A histidine sits at the centre of the site, on a target helix with a valine and a pair of cysteines toward one end and a run of lysines toward the other. The target was the mercuric transport protein periplasmic component from unclassified Nitrospirota.

Target sequence: MIIMMFISLITIGVQHASAESRTVTLQVENMTCGVCTHTVKKSLKKVSGVTDAKVTLDPPEAIVTFDDIKATLENLTQATGRAGYPSKVIRETE

Starting minibinder, 63 residues: SDEEEDFLDLMRAFIEMMKRGPTDEQVREMIELFRDYAKNPRFRPIAERAIRYLEYYLDRRRG

A model of the two together, with the target as the first chain:
């Protein structure tokens, strides 16, 4: 019984270690129109390490998948801010 | 391709924007998006036509 518990813990750790990218949700300000979402998406996709960006108007959010070795959360929020769309991280997946 | 899908989505947003009667700021923002795509020769012919249409639209609104 104790050996099975240790094997389960090791297996969980190995599986988690194989995940290389992070996904976060940004709440994006000033995003009141359809064209705005495309500007935000393009600003995020220009950040080195970003592999996917899905931007919605309602709710006004961006779901960003990125390599956290190449990019930081600050890189993401600065990119949208420079485009005129201030943002903040509101959720992290994994 | 992912870039090709993004460009098609932009074209759809352009059509929807024009149906709703856009503000001048929305039109200028759309022009900038198309200018960025025009750097790629694959999208340039369509992107430049969209830019010229939007520039004409802005010019007519001034009288």
């Amino acid at each position: 019984m104790i050996i099975m518990m240790f094997i389960s813990l090791i297996t969980i750790g190995v599986q988690h270690a194989s995940a290389e990218s992070r996904t976060v949700t940004l709440q994006v300000e000033n995003m009141t129109c359809g064209v705005c979402t495309h500007t935000v998406k393009k600003s995020l996709k220009k950040v080195s390490g970003v592999t996917d960006a899905k931007v919605t108007l309602d709710p006004p959010e961006a779901i960003v998948t990125f390599d956290d070795i190449k990019a930081t959360l600050e890189n993401l929020t600065q990119a949208t801010g420079r485009a005129g769309y201030p943002s903040k991280v509101i959720r992290e997946t994994e | 391709s992912d870039e090709e899908e993004d460009f098609l989505d932009l074209m759809r947003a352009f059509i929807e924007m024009m149906k709703r009667g856009p503000t001048d700021e929305q039109v200028r923002e759309m022009i900038e998006l198309f200018r960025d795509y025009a750097k790629n020769p694959r999208f340039r012919p369509i992107a430049e036509r969209a830019i010229r249409y939007l520039e004409y639209y802005l010019d007519r609104r001034r009288g």

The binder began with two helices against this site. Its Leu10, Ala13 and Leu33 surrounded the histidine, target His38, while its Gln26, Glu29 and Met30 met target Val35, and its Asp6, Asp36 and Tyr37 faced the lysines. Each step altered the working design, meaning the best one so far. However reasonable they seem, the structures and binding effects described here were computed, and none was measured.

## Step 1: L33P and Y37W

The substitutions L33P and Y37W, both in binder helix 2, were predicted to be very harmful. Leu33 had rested against target His38 and Tyr37 against target Lys42, but the variant could not be placed reliably. Proline lacks the backbone NH needed for helical hydrogen bonding and may have distorted the helix, although the bulkier tryptophan could also have contributed. Neither was kept.

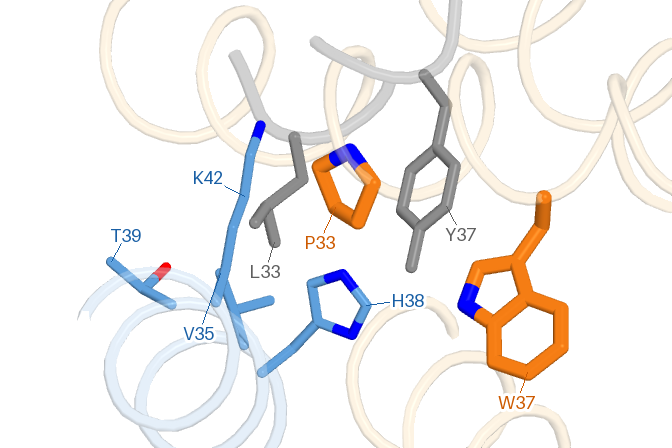
L33P and Y37W, with old side chains in gray, new ones in orange, and target Val35, His38, Thr39 and Lys42 in blue. These views use one predicted model apiece and draw its polar contacts as dashes; only those that persist from model to model count as bonds in the text.

## Step 2: D2N and Y37S

With D2N and Y37S, predicted binding was greatly reduced, and the pair was dropped. Asp2, in binder helix 1, had no lasting partner, whereas Tyr37 had lain against target Lys42. No dependable binding mode remained. Serine is too small to cover a lysine's hydrocarbon stem as a ring does, making it the likelier cause, though it was not tested alone.

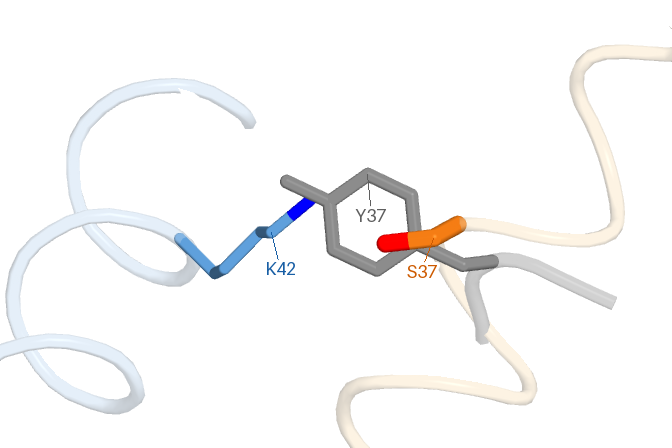
Y37S beside target Lys42.

## Step 3: D6K

The calculation strongly disfavored D6K, which was discarded. From helix 1, binder Asp6 had formed salt bridges with target Lys41 and Lys45. The substitution put a positive charge opposite these lysines, and repulsion plausibly explains why the complex became uncertain.

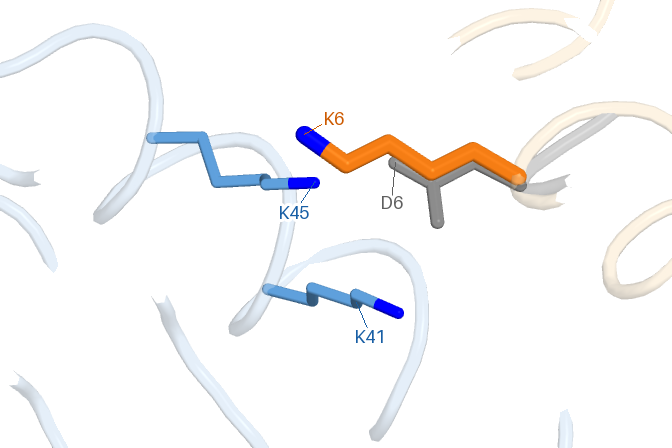
D6K laid onto the earlier design's pose, with target Lys41 and Lys45.

## Step 4: D6E

D6E was predicted to be harmful and was not retained. Glutamate preserved the charge that had paired with target Lys41 and Lys45, yet the binder had no well-defined position. The penalty was smaller than for charge reversal, suggesting that both charge and side-chain length mattered.

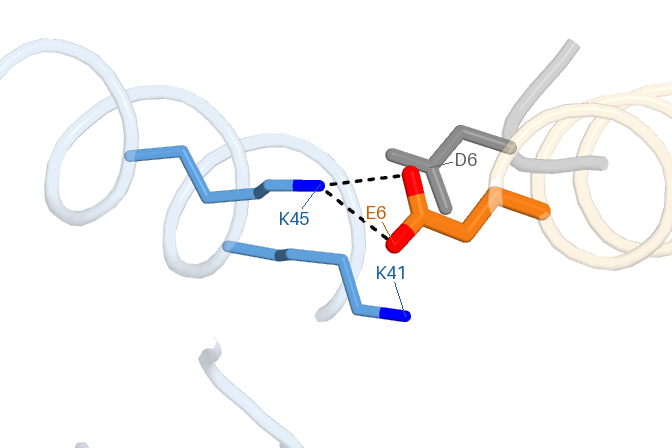
D6E opposite target Lys41 and Lys45.

## Step 5: E29D

E29D sharply reduced predicted binding, so glutamate stayed. In helix 2, binder Glu29 had touched target Val35 and hydrogen-bonded to target Thr39 and Tyr85. The variant gave no trustworthy complex. Aspartate is one methylene shorter and probably could not reach those hydroxyl groups.

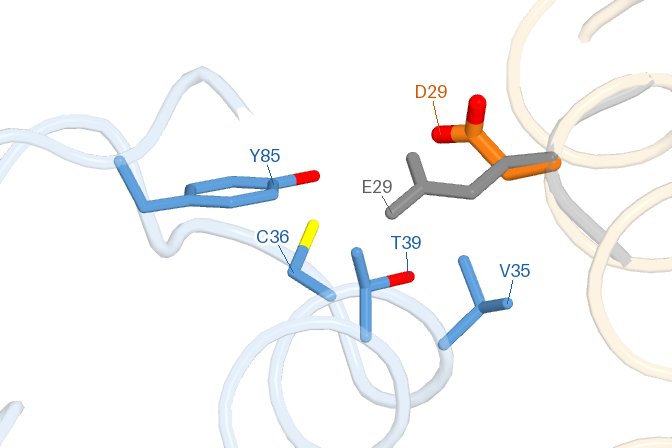
E29D superimposed on the earlier design's pose, with target Val35, Cys36, Thr39 and Tyr85.

## Step 6: A13H

The helix 1 substitution A13H was disfavored by the calculation and set aside. The methyl group of binder Ala13 had sat against target His38, and with histidine there the binder's placement was doubtful. An imidazole ring may be too large where the helices approach so closely.

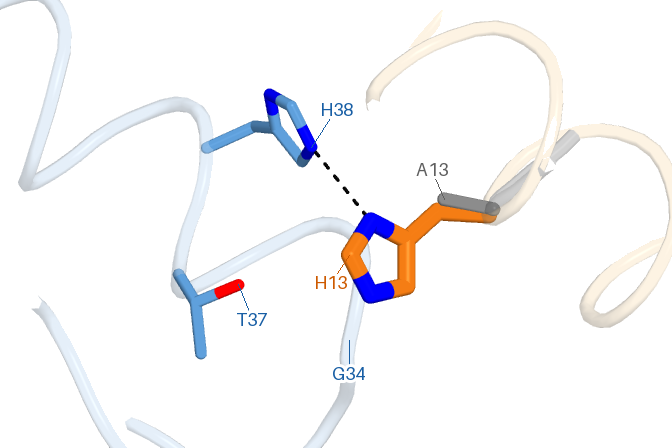
A13H near target Gly34, Thr37 and His38.

## Step 7: D2M and L33F

Predicted binding was reduced by D2M with L33F, and the working design stood. Binder Asp2 had made no persistent contact, while Leu33 had adjoined target His38. The variant's contacts could not be assigned reliably. A rigid phenyl ring may have fitted poorly in the leucine's space, but losing the charge at position 2 could also have mattered.

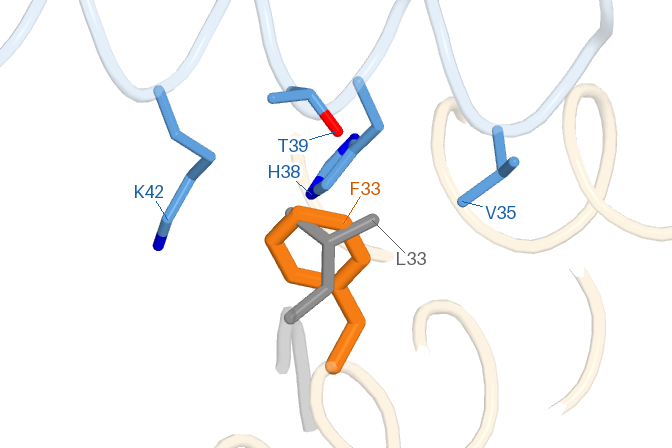
L33F among target Val35, His38, Thr39 and Lys42.

## Step 8: D6E and Y37F

Together, D6E and Y37F were predicted to be very harmful, and both were rejected. Binder Asp6 had paired with target Lys41 and Lys45, and Tyr37 had met target Lys42; no convincing interface replaced this arrangement. Because D6E alone had cost less, removing the tyrosine hydroxyl appeared to add to the damage. No hydrogen bond from that hydroxyl to the target had been seen, so the reason was unclear.

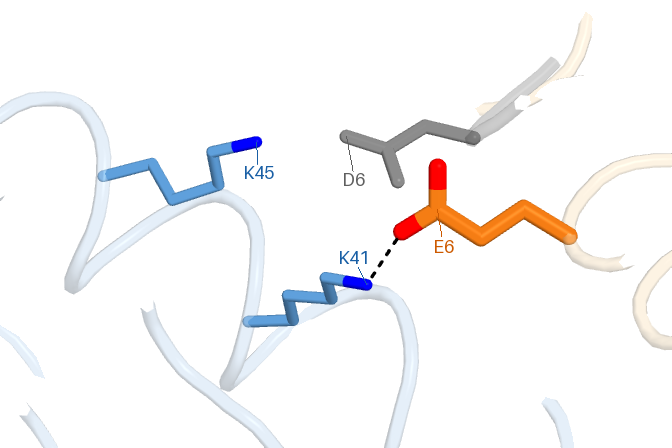
D6E with target Lys41 and Lys45.

## Step 9: E5R and Y37L

E5R with Y37L was strongly disfavored by the calculation and went no further. Glu5, in binder helix 1, had no stable target partner, Tyr37 had leaned on target Lys42, and the variant found no settled position. Loss of the aromatic ring, added positive charge in a binder facing lysines, or both could have been responsible.

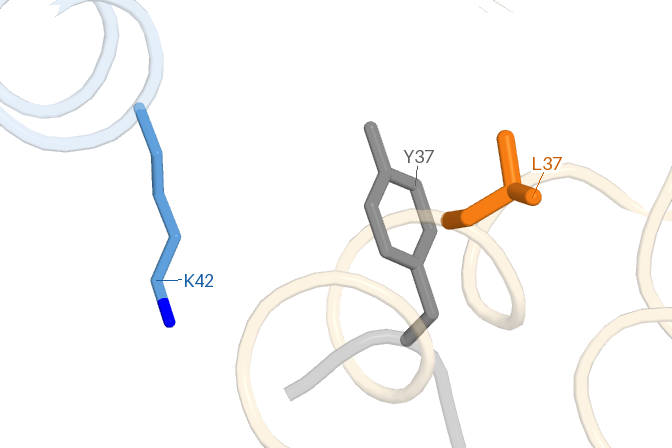
Y37L next to target Lys42.

## Step 10: L10M and L33I

Combining L10M and L33I greatly reduced predicted binding, so both leucines remained. They had flanked target His38 from the binder's two helices, and without them the docking was unreliable. Flexible methionine and β-branched isoleucine are also hydrophobic, which suggests that shape mattered at one or both positions.

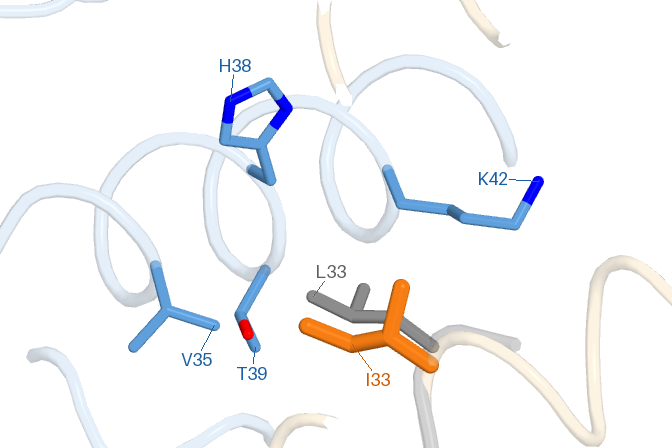
L33I placed on the earlier design's pose, with target Val35, His38, Thr39 and Lys42.

## Step 11: M17L

M17L was predicted to be helpful and entered the working design. In helix 1, binder Met17 had made no consistent contact, whereas Leu17 nestled against target Val35. Elsewhere, binder Asp9 now touched and hydrogen-bonded to target His38, and the backbone of Leu10 also hydrogen-bonded to that histidine, while Asp6 lost its salt bridge to target Lys45. Leucine, less flexible than methionine, probably offered the valine a firmer nonpolar partner and helped seat helix 1.

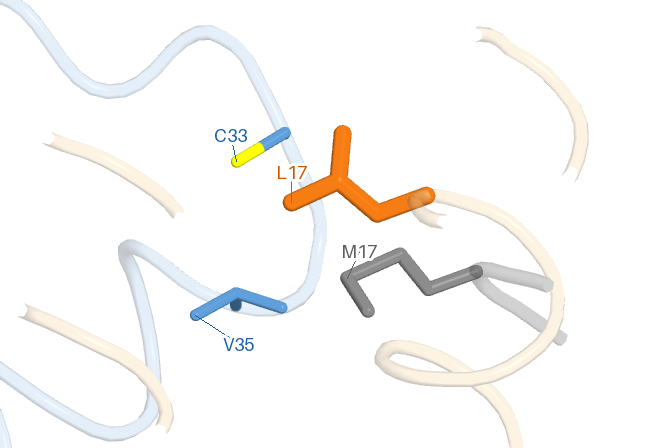
M17L near target Cys33 and Val35.

## Step 12: Q26R

Predicted binding was reduced by Q26R, which was not adopted. In helix 2, binder Gln26 had only grazed target Cys33. Arginine brushed target Cys33, Val35, Cys36 and Tyr85 without engaging any closely, and binder Asp9 lost its hydrogen bond and packing with target His38. The glancing contacts apparently did not repay that loss.

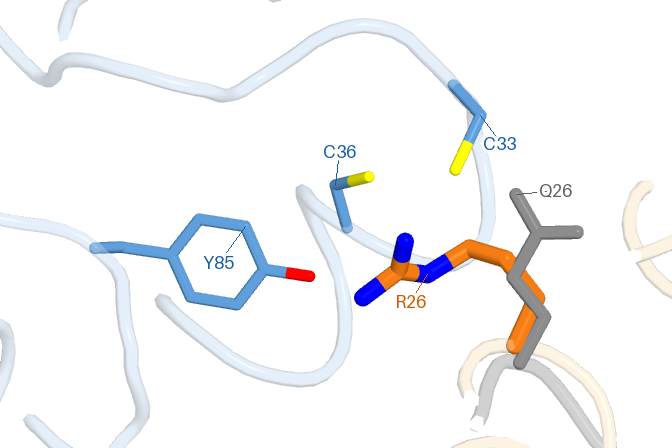
Q26R beside target Cys33, Cys36 and Tyr85.

## Step 13: I15A

The calculation favored I15A, and it was carried forward. Neither isoleucine nor alanine at this helix 1 position held a contact with the target, although binder Asp6 gained packing against target Lys41. Alanine's high helix propensity may have helped indirectly, but the contacts did not clearly explain the result.

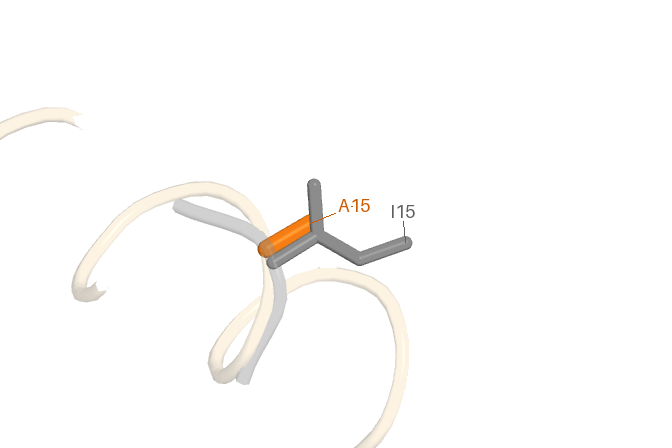
I15A, with no target residue near enough to be drawn.

## Step 14: D2E and F14A

With D2E and F14A, both in helix 1, predicted binding was improved, and the pair joined the working design. Unlike Asp2, binder Glu2 formed a salt bridge with target Lys41, though it also came near the like-charged target Asp52. Position 14 only skimmed target Val35 before and after, and binder Asp6 lost its packing against Lys41. The longer acid's reach is a plausible explanation, but its effect could not be separated from removal of the phenyl ring.

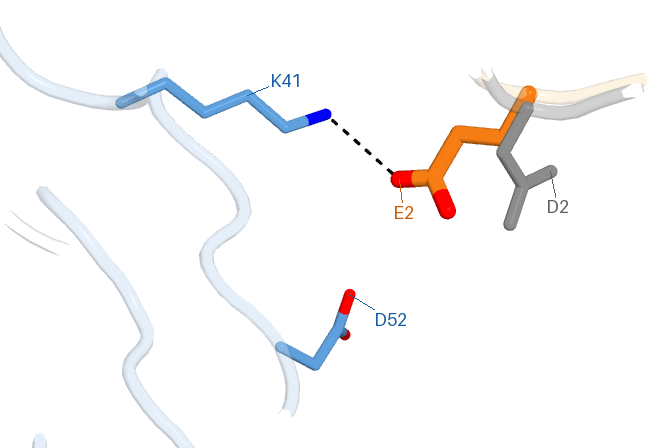
D2E with target Lys41 and Asp52.

## Step 15: L33W

L33W was predicted to be very harmful, and leucine was retained. Binder Leu33 by then lay against target His38, Thr39 and Lys42, whereas the tryptophan variant had no credible bound arrangement. The indole was probably too bulky for this space between helical turns.

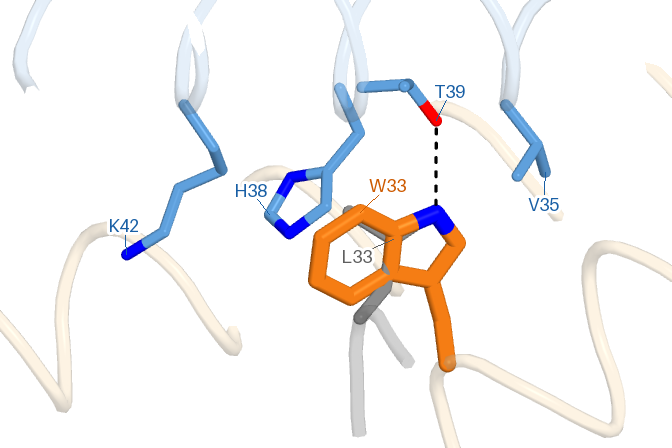
L33W among target Val35, His38, Thr39 and Lys42.

## Step 16: G63Q

G63Q left predicted binding essentially unchanged and was not taken up. Neither glycine nor glutamine at the binder's C-terminal loop position engaged the target, consistent with a harmless substitution outside the interface.

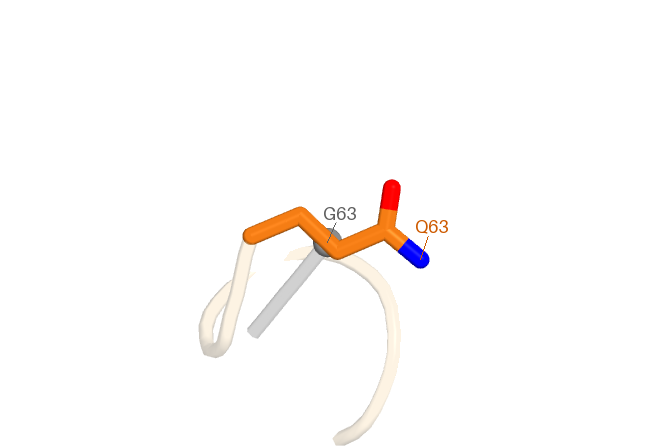
G63Q, with no target residue within drawing distance.

## The final design

The best design was the one from step 14, carrying D2E, F14A, I15A and M17L, all in helix 1. Its predicted binding was greatly improved over the start, and its interface was modelled with confidence.

Final sequence: SEEEEDFLDLMRAAAELMKRGPTDEQVREMIELFRDYAKNPRFRPIAERAIRYLEYYLDRRRG

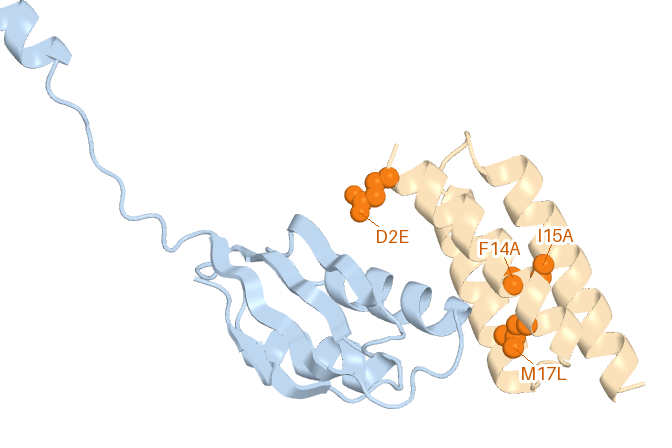
The whole final complex, with the target in pale blue, the binder in pale orange, and side chains that differ from the start as orange spheres.

## What the target wants from a binder

The predictions favor compact nonpolar side chains along the target helix. Binder Leu10 and Leu33 flanked target His38, with Asp9 supplying a hydrogen bond. Binder Ala13 fitted against target Gly34 and Val35, and Leu17 and Met30 also covered that valine. At position 17, leucine was preferred to methionine, and away from the interface alanine was preferred to isoleucine at position 15.

Around this centre, the predictions favor acids of suitable length: binder Glu2 and Asp6 for target Lys41, Asp36 for target Lys42, and Glu29 for target Thr39 and Tyr85. They also support keeping binder Tyr37 against Lys42, although its replacements were tested only alongside other substitutions.

The calculations argue against lysine or glutamate at binder position 6, histidine at 13, arginine at 26 and the shorter acid at 29. They also argue for leaving Leu33 in place: tryptophan alone was strongly disfavored there, and every paired substitution that replaced it reduced predicted binding.